How does an antibody grip a surface that mixes exposed leucines and phenylalanines with charged side chains and bare backbone? Greasy groups favor burial, while polar groups need new partners once water is displaced. That is the problem posed by this site on azurin, a bacterial copper protein, where a short helix lies among loops.

Target sequence: MIRPSLVAGLLGLCSLPLWAAPPCSVDLEASDRIAYDRELIEVSRSCREFTVNLRHSGTQEKTRMGHNWVLVRAADLPAVHDSGLLGGFANGFVQPGDARVIAASRLLGGGESQAVTFAVSRLQPGEQYRFFCSFPGHGGLMQGRLRLVD

Starting antibody Fv: VH: EVQLVESGGGVVQPGRSLRLSCAASGFTFSDYAMHWVRQAPGKGLEWVAVILIGGFSKYYADSVKGRFTISRDNSKSTLYLQMNNLRAEDTAVYYCARDGWSGGDPGTSGFFSLAYWGQGTLVTVSS VL: QSVLTQPPSVSAAPGQKVTISCSGSSSNIGVEFASWYQQLPGTAPKLLIYDNDERPSGIPDRFSGSKSGTSATLGITGLQTGDEADYYCGTFDSSSLSLVFGGGTKLTVL

Co-folded model of the target and the binder:
């Protein structure tokens, strides 16, 4: 004769949502497949500064598969990309002193990393921002959005 | 076959203007940065200017900055050089040259090399 | 004065080998790609070597390029009388944000 014992757990405790401060940094991977590992970076208004930790996860040399991270207003991307070609390797394919560039990493080869920090006050609410790789031929394949959030 | 044909050279007096053209054929013109290079009689090569693929960026040697303007018309596959306030030292054969790098291709193969050249057009600035 | 320094002339007999040097700096040859051009008498320049050591299609393998430190070198083996020409090195110079050429080297084949 049967008797399975079912005791339902009744303890519905300690499941309260926790509010954490938004991080003021993000890890970003750029690979030998000419791609970043994310298409969107969100920056909290609560951050005074924001840091992008760029890592080139590939193995190819800088001269063949260089990657950087260049932050601009969306409207400025085509012109900054075009003029960056004359920056050459020495300037990481960014024109020296280009006022349209909000932040930029140096050009990385495979296995290299850099942290890039910028003041969040450089961003305006409602403005559209893009990040891209300025290495020749990469900008159309390697870009994403950056936006200011609460 | 890639061809670049310059025209518009001639004899002009100092202080005058001249406009050079370079007709391009045998390739997708809009995919390449284009250059002007000059060579004074008996002298070496001197880079003059470049116009990049996006059409936003133009760069000049210091010797011509503010006097020369490079431009392109992709619908006509034609490169131009407007030369104002010409000086005796601007006397040279002017070559049109195509950058080796294709903007449709990722990487740097041929970047800042001059893969194809026209035959040149002579500009003489003389009183 | 050229940003890139080349010997003004070199000479050798047919069948021999020559090298032509191109001395630059850390703002050009040291960090950017080198290229080499041949200019036969009365003609436009022709690209011989790009990306330091690559040959365009149609350039025979007796032409070679290399780079070490801030210098580039053009090598020519099996010299022919048709190789008599002026030879120029070229590269991007990051200090002036422009292409620059060497002063040229006249090759004489005796």
């Amino acid at each position: 004769m049967i008797r399975p014992s079912l005791v339902a757990g009744l303890l519905g405790l300690c499941s309260l949502p926790l509010w954490a401060a938004p991080p003021c940094s993000v890890d970003l991977e750029a690979s030998d497949r000419i791609a970043y590992d994310r298409e969107l970076i969100e920056v909290s208004r609560s951050c005074r500064e924001f840091t992008v930790n760029l890592r080139h996860s590939g193995t190819q040399e800088k001269t063949r598969m260089g990657h950087n991270w260049v932050l601009v207003r969306a409207a400025d991307l085509p012109a900054v990309h075009d003029s960056g070609l004359l920056g050459g390797f020495a300037n990481g394919f960014v024109q020296p002193g280009d006022a349209r560039v909000i932040a930029a990493s140096r050009l990385l080869g495979g296995g290299e990393s850099q942290a890039v920090t910028f003041a969040v006050s450089r961003l305006q609410p409602g403005e559209q921002y893009r990040f891209f790789c300025s290495f020749p031929g990469h900008g159309g394949l390697m870009q994403g959005r950056l936006r200011l959030v609460d | 076959e890639v061809q670049l044909v310059e025209s518009g050279g001639g004899v002009v007096q100092p202080g005058r203007s001249l406009r050079l053209s370079c007709a391009a054929s045998g390739f997708t013109f809009s995919d390449y940065a284009m250059h002007w290079v000059r060579q004074a009689p008996g002298k070496g090569l001197e880079w003059v200017a470049v116009i990049l693929i996006g059409g936003f960026s133009k760069y000049y040697a210091d010797s011509v900055k503010g006097r020369f303007t490079i431009s392109r018309d992709n619908s006509k596959s034609t490169l131009y050089l407007q030369m104002n306030n010409l000086r005796a030292e601007d006397t040279a054969v002017y070559y049109c040259a195509r950058d080796g790098w294709s903007g449709g291709d990722p990487g740097t193969s041929g970047f800042f090399s001059l893969a194809y050249w026209g035959q040149g057009t002579l500009v003489t600035v003389s009183s | 004065q050229s940003v890139l320094t080349q010997p003004p002339s070199v000479s050798a007999a047919p069948g021999q080998k020559v090298t032509i040097s191109c001395s630059g700096s850390s703002s050009n040859i040291g960090v950017e790609f080198a290229s080499w051009y041949q200019q036969l008498p009365g003609t436009a320049p022709k690209l011989l070597i790009y990306d330091n050591d690559e040959r365009p299609s149609g350039i025979p393998d007796r032409f070679s390029g290399s780079k070490s430190g801030t210098s580039a070198t053009l090598g020519i083996t099996g010299l022919q009388t048709g190789d008599e020409a002026d030879y120029y090195c070229g590269t991007f110079d990051s200090s002036s944000l422009s292409l620059v050429f060497g002063g040229g080297t006249k090759l004489t084949v005796l």

Every structure and binding effect described here is computed, not measured. Numbering runs sequentially along each chain. Binder residues are marked heavy or light, and unmarked residues belong to azurin. Each variant is compared with the baseline, the best design so far.

Problem: Should I expect heavy Val50Trp with heavy Phe112Val to boost binding?

Solution: No, expect a decline. Both original residues pack on Leu86. The tryptophan keeps that contact, but the valine loses steady contact with azurin, and heavy Tyr59 stops packing on Gln95. Extra bulk at one position apparently cannot replace a ring at the other.

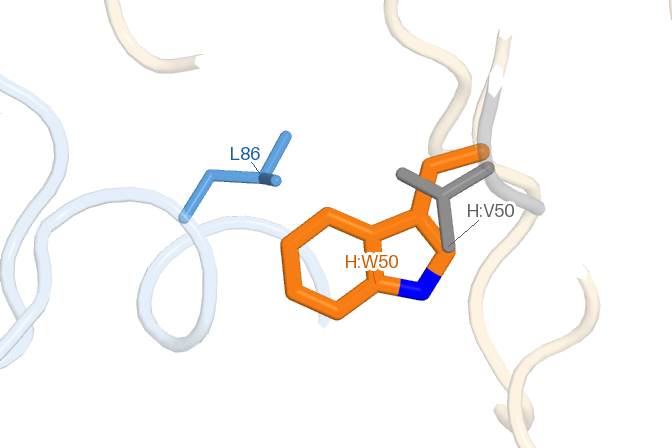
Heavy Val50Trp beside Leu86, with the old side chain gray, the new one orange and target residues blue. The close-ups each come from a single predicted structure, whose polar contacts are dashed; the discussion ignores those that don't recur across predictions.

Problem: Is the heavy Gly107Tyr variant predicted to be less sticky toward azurin?

Solution: No, it is predicted to be far stickier, and becomes the baseline. The glycine's backbone hydrogen-bonds to Pro136, whereas the tyrosine bonds through its backbone to Arg64 and packs on Met65. Heavy Pro106 gains a backbone bond to His138, and light Asp51 a salt bridge to Arg64. A ring against methionine's flexible, nonpolar chain plausibly helps anchor the loop.

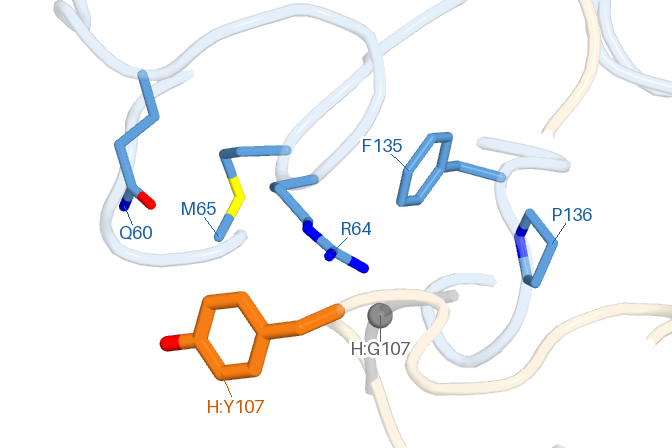
Heavy Gly107Tyr with Arg64, Met65 and Pro136.

Problem: My colleague expects heavy Leu52His with light Glu32Leu to bind more poorly. Is that the prediction?

Solution: Yes, by a wide margin. No reliable bound arrangement emerges. In the baseline, heavy Leu52 rests on Asp82 and Leu86, while light Glu32 hydrogen-bonds to the backbone of Phe89 and Ala90. A leucine side chain cannot make such bonds, though either swap could be responsible.

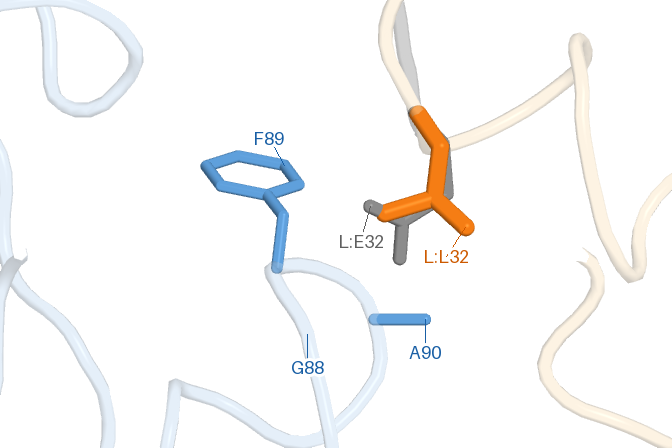
Light Glu32Leu with Gly88, Phe89 and Ala90.

Problem: If I introduce heavy Gly55Lys and heavy Tyr107Ile, does predicted binding go down?

Solution: Yes, it drops. The lysine gains a backbone bond to Asp82, but heavy Ser57 loses its bonds to that residue. The isoleucine gives up the tyrosine's hold on Arg64 and Met65, suggesting that greasiness alone is insufficient there.

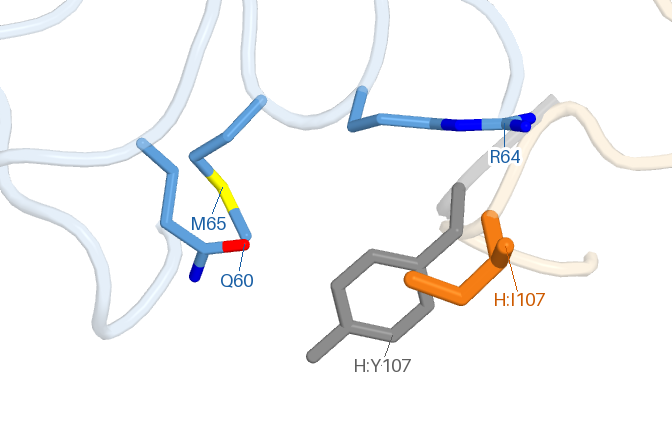
Heavy Tyr107Ile with Gln60, Arg64 and Met65.

Problem: With heavy Asp105His, would the modelled binder hold on more firmly?

Solution: No, less firmly. Both residues merely graze Pro136 and Gly137, yet heavy Tyr107 loses Arg64 and Met65, and heavy Thr108 loses Phe89. The aspartate may help shape the loop that positions these neighbors.

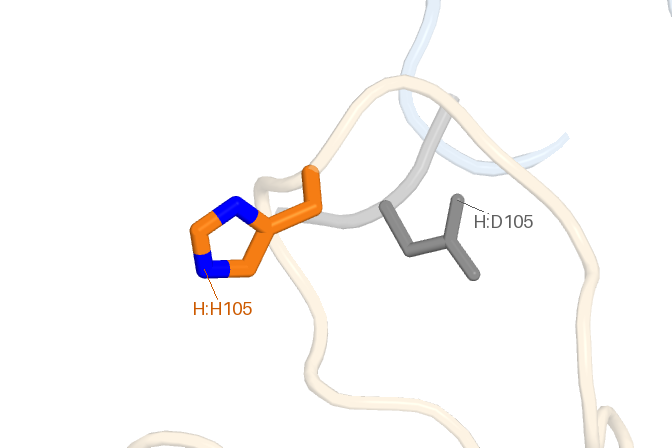
Heavy Asp105His, with no target residue near enough to draw.

Problem: Should I expect a boost from heavy Ile53Leu with heavy Tyr59Phe?

Solution: Yes, a boost is likely, and both swaps join the baseline. The phenylalanine keeps the tyrosine's packing on Leu86 and adds Gln95, perhaps sitting more snugly without the hydroxyl. Heavy position 53 goes from brushing Asp82 to no steady contact, and some neighboring packing on Leu85 and Leu86 disappears, so the contacts explain the gain only partly.

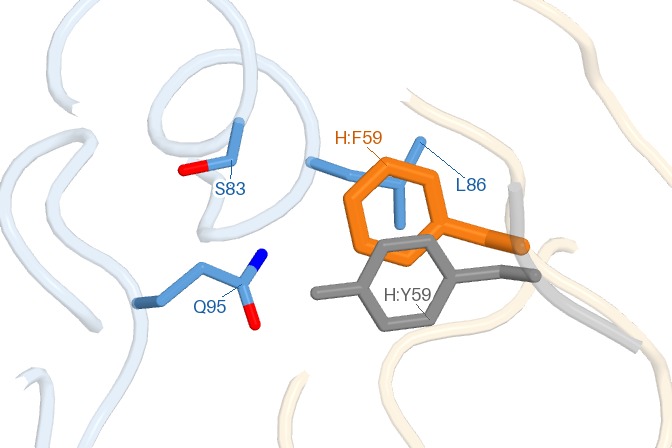
Heavy Tyr59Phe with Ser83, Leu86 and Gln95.

Problem: Do light Asp51Ser and light Ser98Phe make the modelled binder less sticky?

Solution: Yes, less sticky. The short, neutral serine cannot keep the aspartate's salt bridge to Arg64, and heavy Tyr107 also loses its bond to that arginine. Light position 98 makes no steady contact either way, so the missing charge pair is the likelier cause.

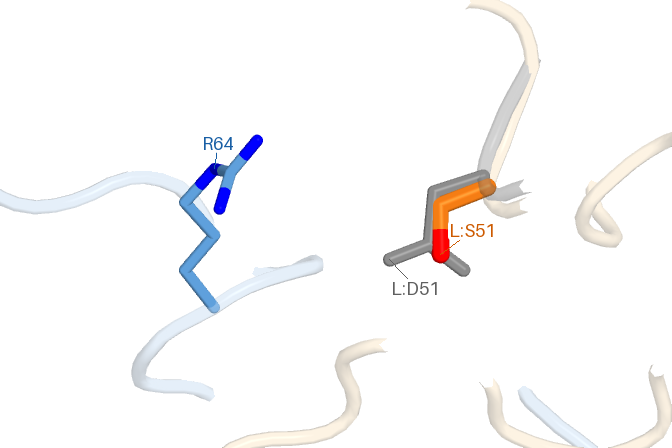
Light Asp51Ser beside Arg64.

Problem: Is it true that heavy Leu52Ser with heavy Thr108Arg is predicted to bind more poorly?

Solution: No, it is predicted to bind more strongly, and both swaps are carried forward. Unlike leucine, the serine hydrogen-bonds to Asp82. The backbones of heavy Leu53 and heavy Gly54 join in as heavy Ser57 lets go, cupping the carboxylate with donors. The arginine keeps the threonine's bond to the Thr63 backbone and its packing on Phe135 and Pro136, trading Phe89 for Phe93. Its long chain and flat tip may suit these rings, but neither swap is tested alone.

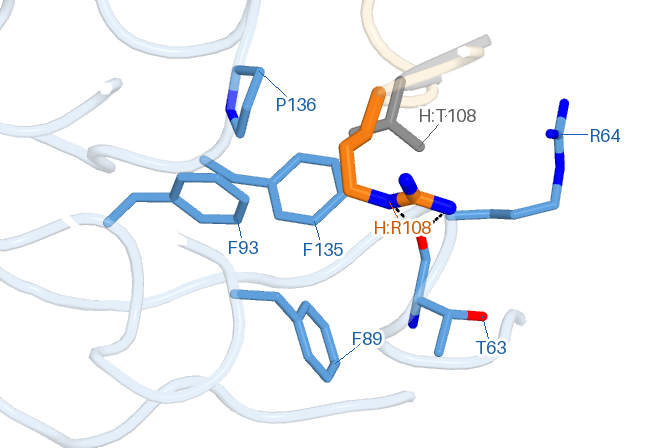
Heavy Thr108Arg with Thr63, Phe89, Phe93, Phe135 and Pro136.

Problem: So if I add heavy Leu53Arg and heavy Ser57Tyr, does computed binding fall?

Solution: Yes, it falls. The arginine keeps the backbone bond to Asp82 but loses the leucine's packing on Leu85. The tyrosine trades the serine's hydrogen bond to Gln95 for packing on Leu86 and Gln95. Heavy Phe59 loses exactly those partners, suggesting that the rings compete for space.

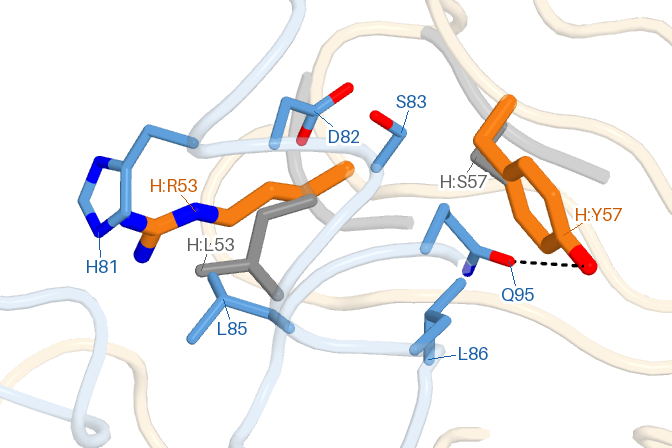
Heavy Ser57Tyr and heavy Leu53Arg with Asp82, Leu85, Leu86 and Gln95.

Problem: Would heavy Phe111Val with light Phe92Tyr give a firmer predicted hold?

Solution: Yes, firmer, and this variant becomes the baseline. The tyrosine stays on Gly88, trades Gly87 for Leu86, and hydrogen-bonds to the Leu86 backbone, presumably through its added hydroxyl. The valine keeps Leu85 but gives up Phe93 and Pro136. The new bond is a plausible source of the gain, though the swaps share the credit.

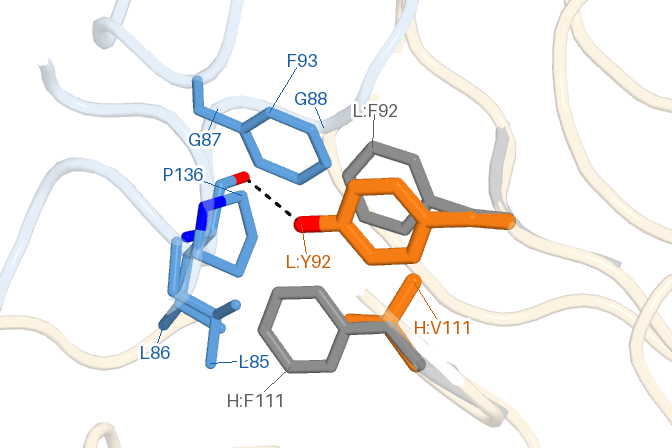
Light Phe92Tyr and heavy Phe111Val with Leu85, Leu86, Gly88 and Phe93.

Problem: Should I expect heavy Ser57Asn with heavy Phe112Leu to improve binding?

Solution: No, expect a steep decline. The asparagine trades the bond to Gln95 for bonds to Arg100 and the Ala79 backbone. The leucine touches Leu85 instead of the phenylalanine's Leu86 and Gly88. Light Tyr92 stops packing on Leu86, and heavy Gly55 loses its bond to Asp82. The new peripheral bonds apparently cannot offset these central losses.

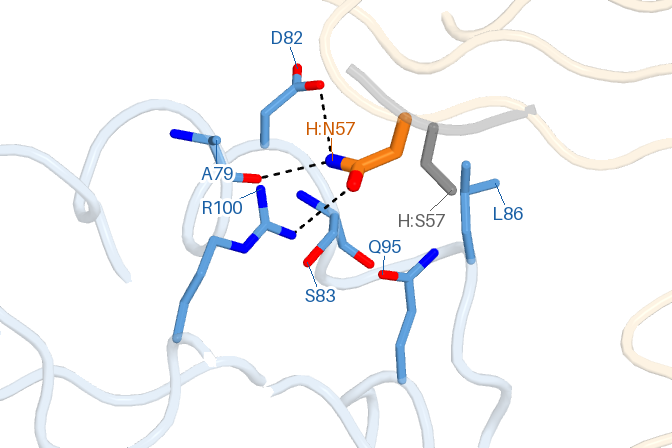
Heavy Ser57Asn with Ala79, Gln95 and Arg100.

Problem: With heavy Gly54Lys and heavy Phe112His, is the binder predicted to be less sticky?

Solution: No, about equally sticky, so the baseline stays. The lysine preserves the backbone bond to Asp82 and adds packing there. The histidine exchanges packing on Leu86 and Gly88 for a hydrogen bond to the Leu85 backbone. Both swaps may be tolerated, or their effects may cancel.

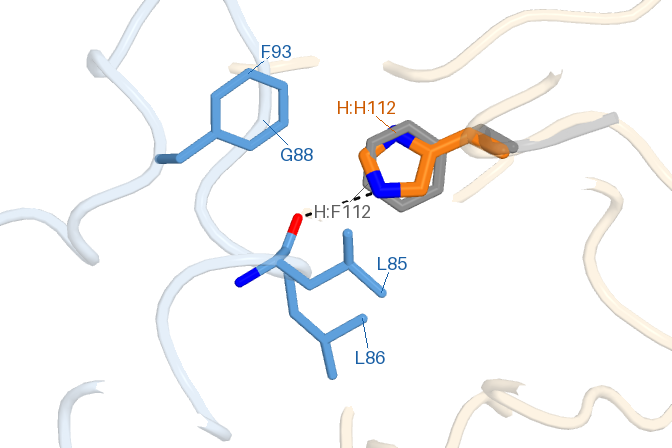
Heavy Phe112His with Leu85, Leu86 and Gly88.

Problem: A colleague suspects that heavy Ser57Leu with heavy Asp105Ser binds more poorly. Do the predictions agree?

Solution: Yes, much more poorly. The leucine packs on Leu86 and Gln95 but cannot keep the serine's hydrogen bond. Heavy Phe59 loses Gln95 and heavy Gly55 loses its Asp82 bond, again suggesting crowding. Heavy position 105 also loses its faint contact with azurin.

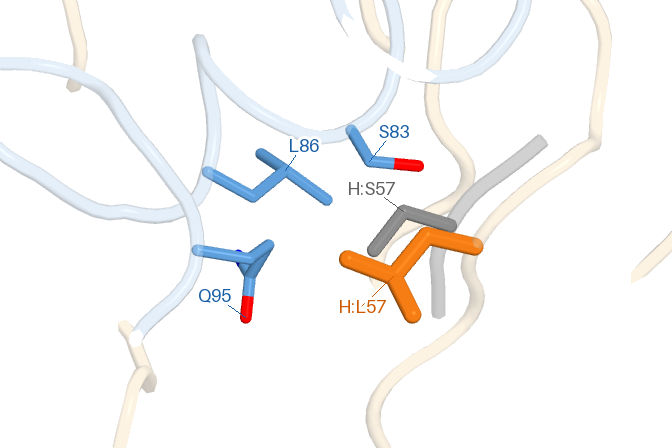
Heavy Ser57Leu with Ser83, Leu86 and Gln95.

Problem: If I introduce light Tyr92Gly and light Leu97His, does modelled binding go down?

Solution: Yes, sharply. Glycine removes both the ring on Leu86 and Gly88 and the bond to the Leu86 backbone. The histidine keeps the leucine's contact with Pro96 but loses Gly87. Heavy-chain bonds to Asp82 and Gln95 go too, so the loosening seems to spread across both chains.

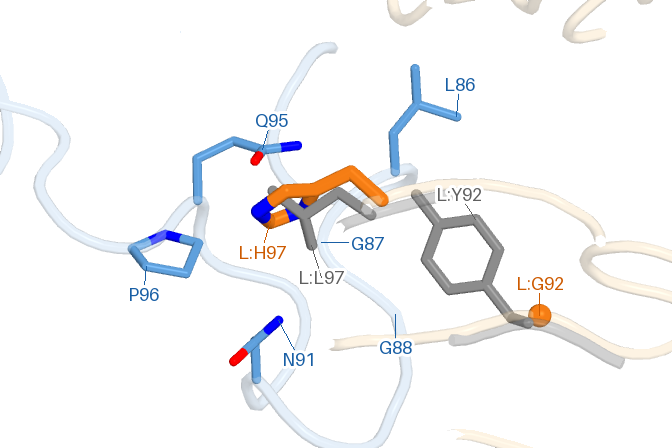
Light Leu97His and light Tyr92Gly with Leu86, Gly87, Gly88 and Pro96.

Problem: With heavy Asp105Trp and heavy Arg108Tyr, would the computed grip be firmer?

Solution: No, less firm. The tyrosine retains the arginine's packing on Phe93, Phe135 and Pro136 but loses the Thr63 backbone bond, which threonine also makes. The tryptophan, like the aspartate, only skims Pro136 and Gly137. Added aromatic surface seems a poor exchange for that bond.

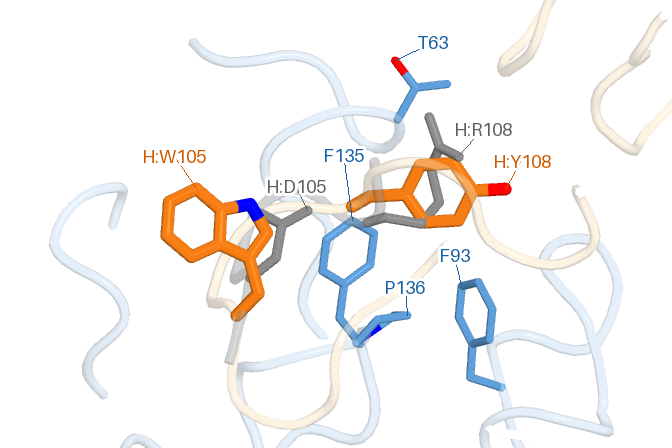
Heavy Arg108Tyr and heavy Asp105Trp with Thr63, Phe93, Phe135 and Pro136.

Problem: Should I expect light Ser94Tyr to boost binding?

Solution: No, expect a large decline. The serine makes a backbone hydrogen bond to Asn91, whereas the tyrosine variant yields no trustworthy complex. A large ring may not fit where the backbone approaches so closely, but there are no new contacts to confirm this.

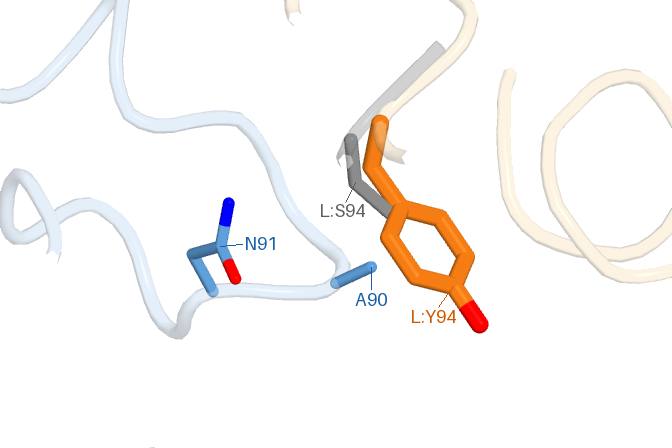
Light Ser94Tyr with Ala90 and Asn91.

Problem: Do heavy Asp105Trp and heavy Pro106Arg lower the predicted stickiness?

Solution: Yes, greatly. Neither new residue touches azurin steadily, and the proline's packing on Ile34 and backbone bond to His138 vanish. Heavy Tyr107 loses Met65 and heavy Arg108 its Thr63 bond, although light Glu54 gains a salt bridge to Arg64. Proline's rigidity may help hold this loop in shape.

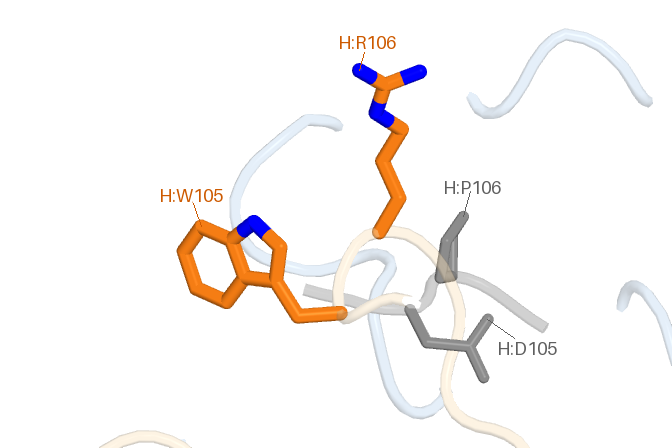
Heavy Pro106Arg and heavy Asp105Trp, with the old binder overlaid on the new pose and no target residue near enough to draw.

The best design carries heavy Leu52Ser, Ile53Leu, Tyr59Phe, Gly107Tyr, Thr108Arg and Phe111Val, plus light Phe92Tyr. It is predicted to bind far better than the start, with a confidently modelled interface.

Final sequence: VH: EVQLVESGGGVVQPGRSLRLSCAASGFTFSDYAMHWVRQAPGKGLEWVAVISLGGFSKFYADSVKGRFTISRDNSKSTLYLQMNNLRAEDTAVYYCARDGWSGGDPYRSGVFSLAYWGQGTLVTVSS VL: QSVLTQPPSVSAAPGQKVTISCSGSSSNIGVEFASWYQQLPGTAPKLLIYDNDERPSGIPDRFSGSKSGTSATLGITGLQTGDEADYYCGTYDSSSLSLVFGGGTKLTVL

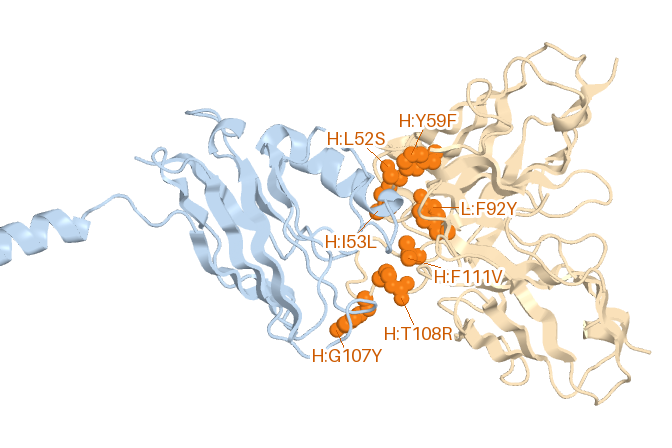
The final complex, with azurin pale blue, the binder pale orange and changed side chains as orange spheres.

What does this target want? On its helix, the predictions favor hydrogen-bond donors around Asp82, from heavy Ser52 and the backbone of heavy positions 53 to 56. They favor nonpolar cover for Leu85 and Leu86, from heavy Val50, Phe59, Trp101, Val111 and Phe112, with a small serine at heavy position 57 bonding to Gln95.

Around the loops, they favor tyrosine at heavy position 107 against Arg64 and Met65, the only gain traced to a single swap, with an acid at light position 51. Side chains that both pack and bond to azurin's backbone also feature: heavy Arg108 at Thr63, light Tyr92 at Leu86, and light Glu32 at Phe89 and Ala90.

The predictions disfavor replacing heavy Asp105 or Pro106, enlarging heavy Ser57 or light Ser94, and stripping those backbone-bonding groups. Most of these cautions rest on paired swaps, so they are firmest for heavy Asp105His and light Ser94Tyr, each tested alone.